Substitutions in a minibinder against a DUF1573 domain-containing protein

The target is a DUF1573 domain-containing protein from Odoribacteraceae, with this sequence: MYKIILSLLCILGYSCTAPKPDLVLSTSIYDFGILETNHIYKGAVIIKNAGKGVLKIQAVDPDCSCTDVSVTKKELSAGDTCLLKFIYNTHLKSGKYENYICITANTDSLVHILQINSLVDL

The starting minibinder has this sequence: FRRLRRFMRLLLRKLRQLEREASAGDRDVERTLRRIYRIFRRILDALAALARQGDPEARARVRTVRRFIRFYLELYRRYRRRRARAAQ

Predicted starting complex, target first:
């Protein structure tokens, strides 16, 4: 009898591995298209926790001073979502731009990247 | 790690362009330089945490990221010298 119980505990113990979060962006590339210079443009993408663990968003870092970024939630339960919101300022811009937002989280991949494209004053 | 290394190369390309083309003392350029440095620091800190847990690949990846940070610092020093000359 106890040998069957020990075997079940081994199976249950293996199944009790820590659940992991999984950060998924609704898109990896956000394209503003054609923009005017010296204007402010707003965008957003969805962050989803597609994993079973709690997702903790530790930082969001744009590469350009032209971009301000925020998230509507910093902790996401399994299956929950939030918005990654950004404001893009085209001050003194002319031409093609590729900018990035780096998202740091408690995920196995550590870092998640959103690319932001624009064509300004063409 | 391949995607992350490619991303770091893209950031250095942007930094090289800023170093060559930016007006000295522009506050937007200064903010962008600090934001790129912060991104490298976050990558380094995350990998260093994995290396402390005994992940052997994380140690090699930490060394790689430190090379990117050293190259960043070289470009930043060139930018500062241009800024200093422009202020004369």

Every structure here is a prediction, and every binding outcome is inferred from those structures without any measurement.

We begin with T32D, on the binder's second helix. The threonine hydrogen-bonds to S65, in a target loop, including its backbone. Predicted affinity increases, and this variant becomes the incumbent, the best design so far. The aspartate makes the same hydrogen bonds, while binder L11 loses touch with target D63 and binder D28 gives up a backbone bond to S65. A carboxylate may be the better acceptor here, but the contacts alone do not explain the gain.

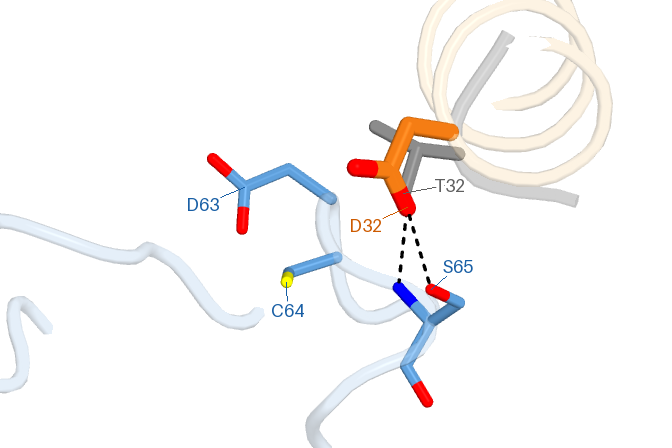
T32D beside target D63, C64 and S65, with the old side chain gray, the new one orange and target residues blue. These views use one predicted model apiece and draw its polar contacts as dashes; the text counts only contacts that most of the models share.

Next comes L4F+D32P. L4, on the first helix, rests against target V111, and D32 holds S65. The result is a large predicted loss, and the complex cannot be modelled with confidence. Proline has no hydrogen-bonding side chain and tends to disrupt a helix, while phenylalanine may crowd V111. Either could be responsible.

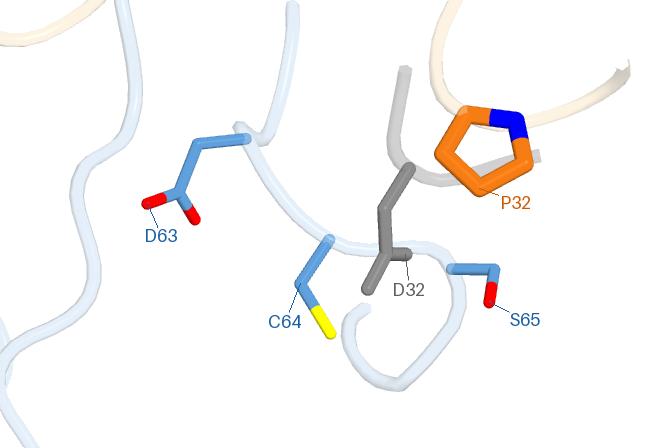
D32P with target D63, C64 and S65.

K14W replaces a first-helix lysine that forms a salt bridge with target D63, hydrogen-bonds to N99 and the E98 backbone, and lies against Y100. This variant is expected to be a much weaker binder. The tryptophan touches D63 and C64, the binder shifts, and its D32 and R35 lose part of their hold on the loop. A rigid, neutral ring probably cannot stand in for a flexible chain whose charged tip reaches several polar partners.

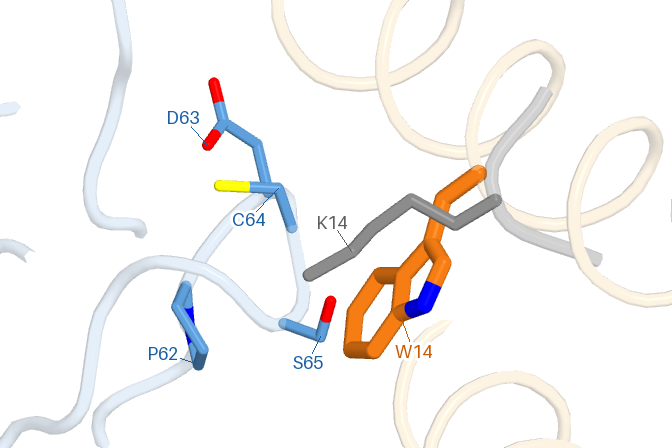
K14W near target P62, D63, C64 and S65, with the old binder laid onto the new pose.

K14L+R35W changes that lysine together with a second-helix arginine, which lies along target P62 through S65 and hydrogen-bonds to the backbone of C64 and T67. Predicted affinity decreases sharply, and no reliable docking emerges. Leucine cannot supply the lysine's salt bridge, and tryptophan may be too broad for the loop, but we cannot separate the effects.

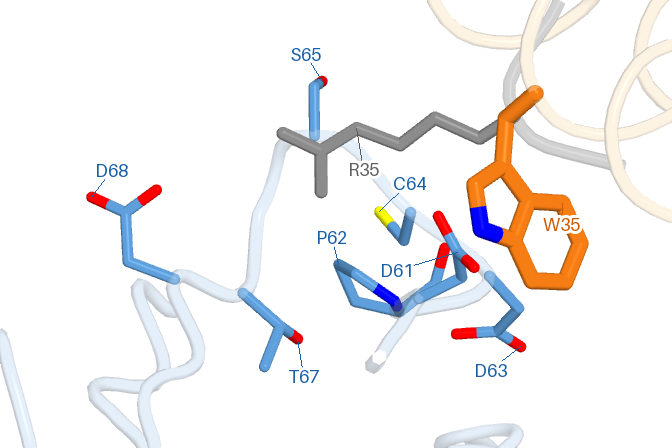
R35W with target D61 through S65, T67 and D68.

I43V removes one methyl group from a second-helix residue that only grazes target V111. We get a predicted loss. Valine grazes V111 too, so the contacts offer no explanation. The methyl may support packing within the binder, or valine's lower helix propensity may matter.

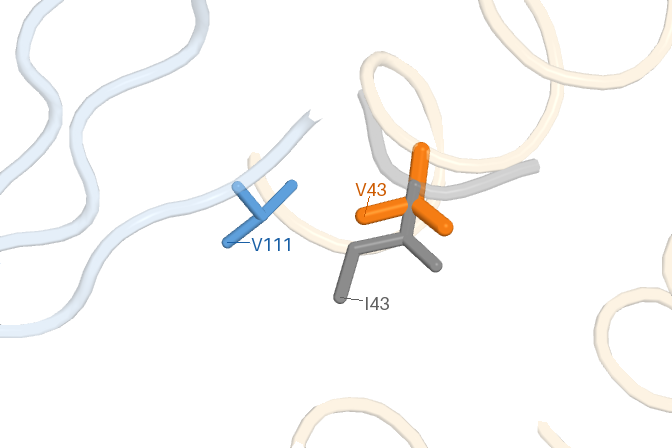
I43V next to target V111.

In F7A+R38F, the first-helix phenylalanine covers target Y100, C102 and I113, and the second-helix arginine forms a salt bridge with D61. The pair brings a large predicted loss. A7 reaches only I113, and F38 hardly meets D61. Binder R3, L10 and R13 pick up contacts with target S109, Y100 and E98, respectively, while R35 loses its backbone bonds and I39 leaves D63. The new contacts apparently cannot make up for uncovering a hydrophobic patch and removing a charge pair together.

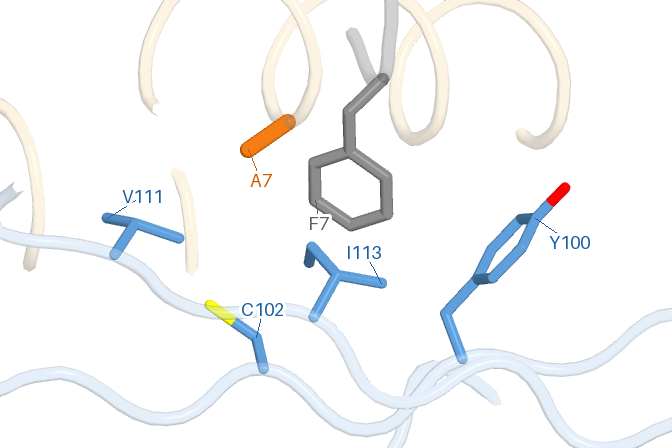
F7A with target Y100, C102, V111 and I113.

Now consider L11I+L47Y. L11, on the first helix, just brushes target D63, and L47, on the second, leans on L110. Predicted affinity decreases substantially. I11 lightly touches D63 and Y100, Y47 keeps L110 and adds a hydrogen bond to the backbone of target S109, and binder I43 settles against V111. However, binder K14 leaves Y100 and R35 loses its backbone bonds. The altered side chains may seat the helices less well, so an added hydrogen bond need not mean a better interface.

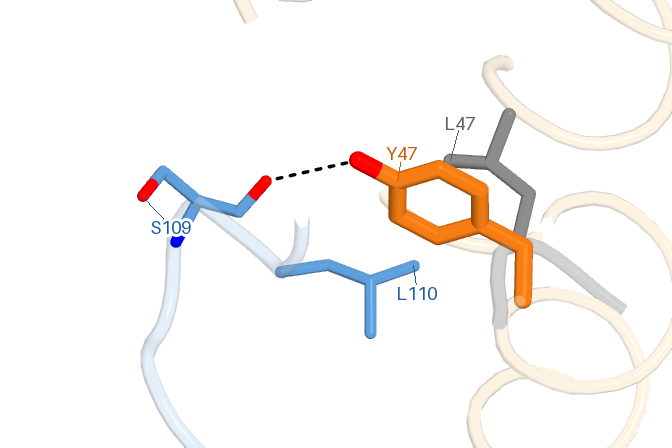
L47Y beside target S109 and L110.

R42W replaces a second-helix arginine that sits against A59 and pairs with D61, both in a target strand. We should expect a much weaker binder, and its placement on the target is uncertain. As a lone substitution, it points to position 42 itself. Losing the salt bridge is a likely cause, though the ring's bulk could contribute.

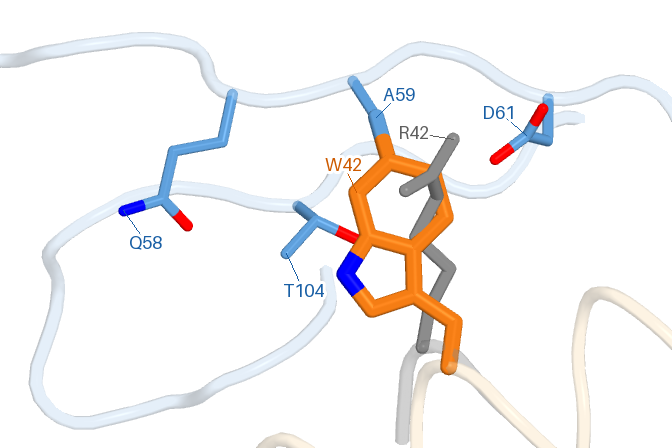
R42W with target Q58, A59, D61 and T104.

R35E reverses the charge of the arginine that follows the target's P62 to S65 loop and bonds to the C64 and T67 backbone. Again there is a large predicted loss, with no dependable model of the complex. Glutamate cannot donate those hydrogen bonds, and it brings negative charge near target D63 and D68. Repulsion is a plausible reason.

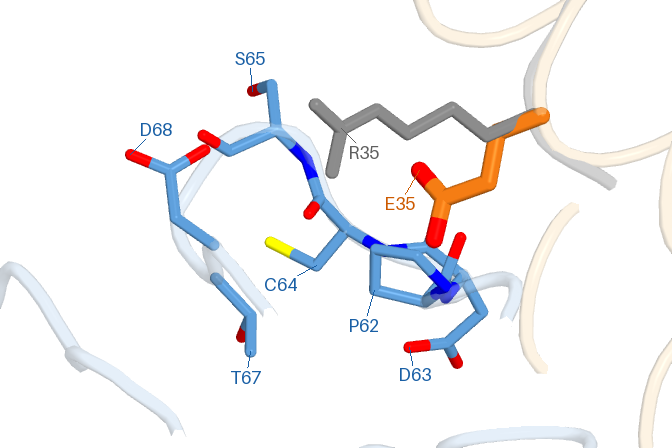
R35E laid onto the earlier design's pose, with target P62 through S65, T67 and D68.

K14P+L47G alters both helices, taking away the lysine that engages target D63 and E98 through Y100, and the leucine that meets L110. Predicted affinity decreases steeply, and the binding arrangement is left unresolved. Besides removing those side-chain contacts, proline and glycine both tend to destabilize helices, so the binder's fold may suffer too.

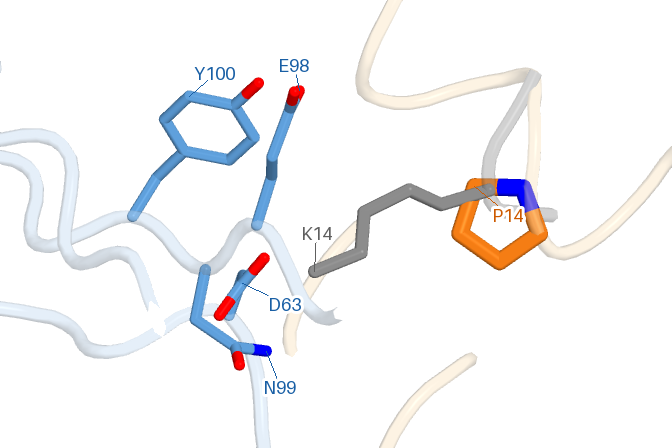
K14P with target D63, E98, N99 and Y100.

R35L+R42N exchanges the arginine on the target loop and the arginine over A59 and D61. The variant is expected to be a far weaker binder. L35 touches P62, C64 and S65 without the backbone bonds, and N42 makes a hydrogen bond to D61 in place of the salt bridge. The binder also shifts, and its K14 lets go of target N99. A short, neutral amide may be a poor partner for D61, though the leucine could share the blame.

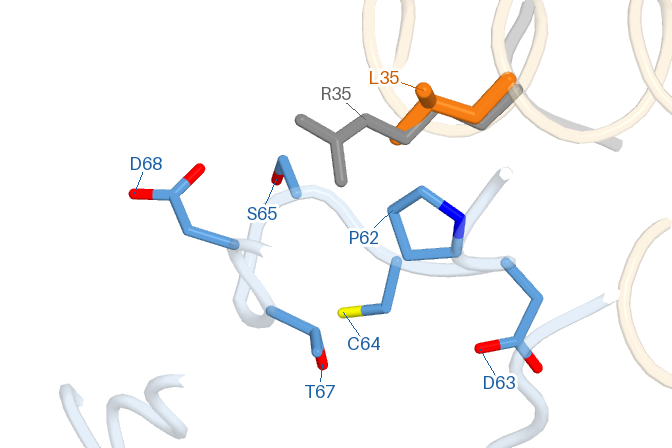
R35L with target P62 through S65, T67 and D68.

R35L+I39F combines the same replacement of the loop-binding arginine with a change one helical turn along, where isoleucine nestles against target D61, D63 and C102. The predicted loss is large, and no trustworthy complex is obtained. Phenylalanine may overfill the isoleucine's space, but both variants carrying R35L fare badly, so we cannot single out the ring.

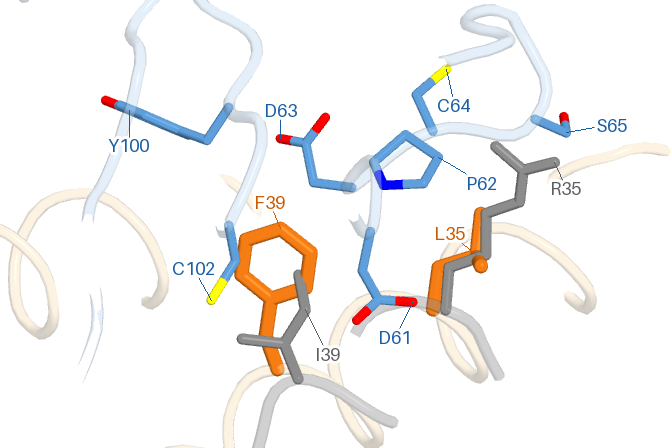
R35L+I39F with target D61 through S65, Y100 and C102.

With F7W+R42H, we return to the phenylalanine on target Y100, C102 and I113 and the arginine on A59 and D61. Predicted affinity decreases greatly. W7 contacts V111 and I113, leaving Y100 and C102. H42 keeps A59 but offers D61 a hydrogen bond instead of a salt bridge. Binder I43 gains V111, while K14 loses Y100 and R35 its backbone bonds. The larger ring may fit the patch poorly, and a mostly neutral histidine may hold D61 less well.

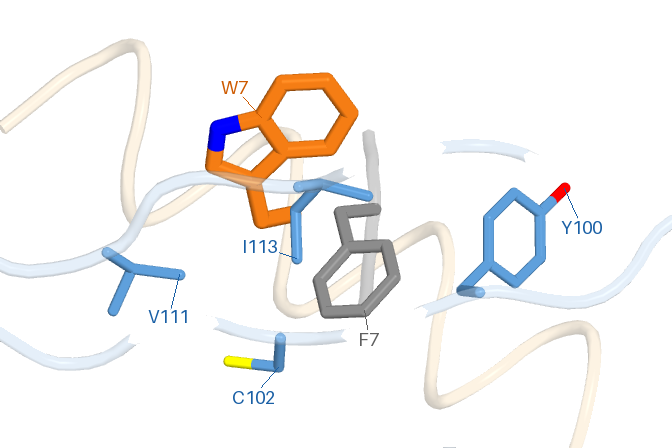
F7W with target Y100, C102, V111 and I113.

I39A+A46R shrinks the isoleucine facing target D61, D63 and C102 and enlarges the second-helix alanine facing L110. A much weaker binder is expected, with no convincing position on the target. One substitution could leave a hollow, while the other could force a long, charged chain into a close nonpolar contact.

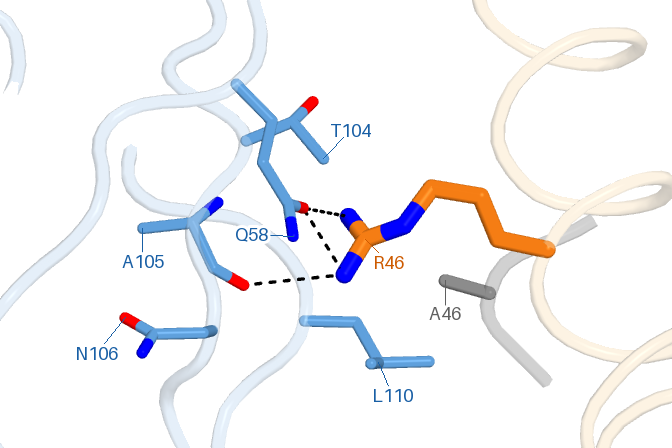
A46R with target Q58, T104, A105, N106 and L110.

R35A+L50V shortens the arginine along target P62 through S65, with its bonds to the C64 and T67 backbone, and a second-helix leucine resting on L110. Predicted affinity increases, and this variant takes over as the incumbent. A35 sits against D63 and C64, and V50 still meets L110. The arginine's hydrogen bonds therefore appear dispensable in this combination. Alanine favors helices and may let the loop lie close without glutamate's charge or the bulk of leucine or tryptophan. Neither substitution is tested alone, however, so the credit belongs to the pair.

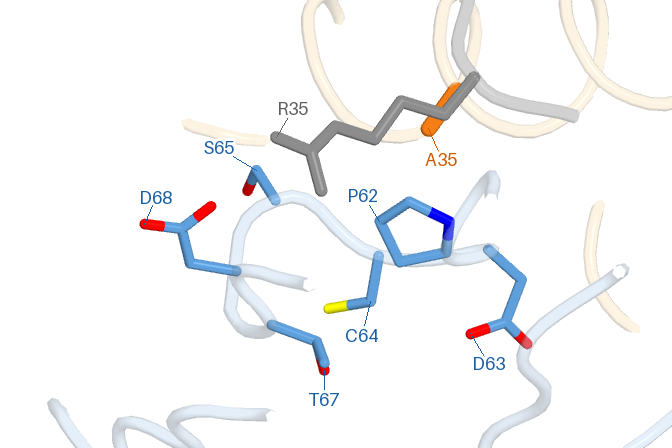
R35A with target P62 through S65, T67 and D68.

L10K changes a first-helix leucine that makes only glancing contact with target Y100. Predicted affinity is about the same, so the incumbent stays. The lysine lies more fully against Y100, while binder F7 loses contact with C102. These small changes may offset each other at what looks like a tolerant edge.

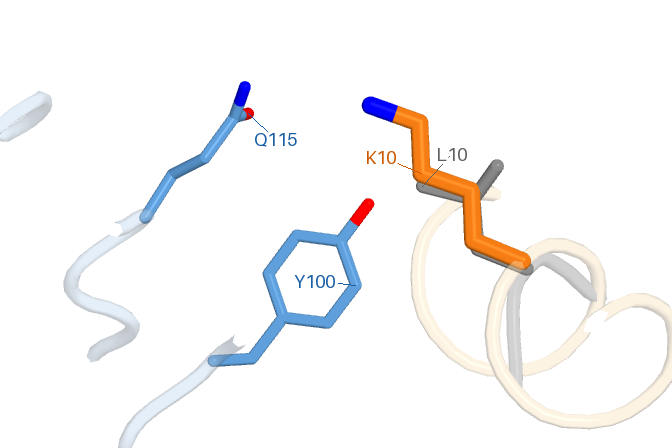
L10K beside target Y100 and Q115.

V50R replaces the valine touching target L110. There is essentially no predicted change, and the substitution is not carried forward. The arginine keeps L110 and adds hydrogen bonds to the backbone of target T107 and D108. Such bonds may earn little once the side chain gives up water and flexibility to form them.

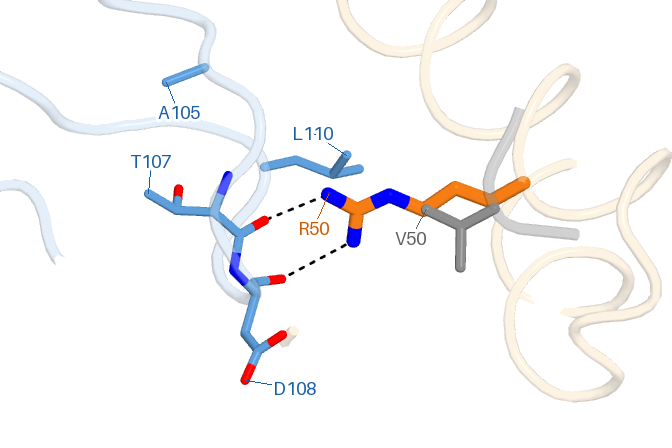
V50R with target A105, T107, D108 and L110.

The best design overall carries T32D+R35A+L50V. It has a confidently modelled interface and is expected to be a much stronger binder than the starting design.

Its sequence is: FRRLRRFMRLLLRKLRQLEREASAGDRDVERDLRAIYRIFRRILDALAAVARQGDPEARARVRTVRRFIRFYLELYRRYRRRRARAAQ

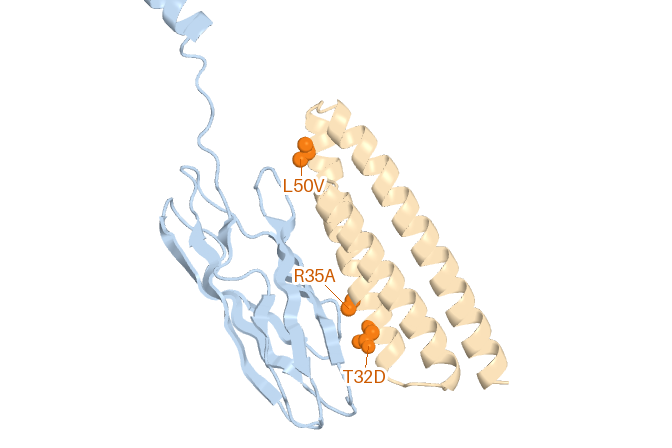
The final complex, with the target pale blue, the binder pale orange and the side chains that differ from the start as orange spheres.

So what does this target want? The predictions favor positive charge facing its acidic residues, with binder K14 at D63 and R42 at D61, the latter flanked by R38. They also favor well-fitted nonpolar side chains: binder F7 over target Y100, C102 and I113, L4 at V111, I39 near C102, and A46, L47 and V50 around L110. Much of that evidence comes from paired substitutions, so individual preferences are tentative, although isoleucine is preferred to valine at binder position 43 in a direct comparison.

Along the target loop, the predictions favor aspartate at binder position 32 to hydrogen-bond with S65 and, in the company of V50, a small alanine at 35. Binder positions 10 and 50 appear to tolerate long, basic side chains without benefit. The models argue against tryptophan at 14 or 42, glutamate at 35, and combinations that put proline or glycine into the helices or trade away the established contacts for new ones at the margins.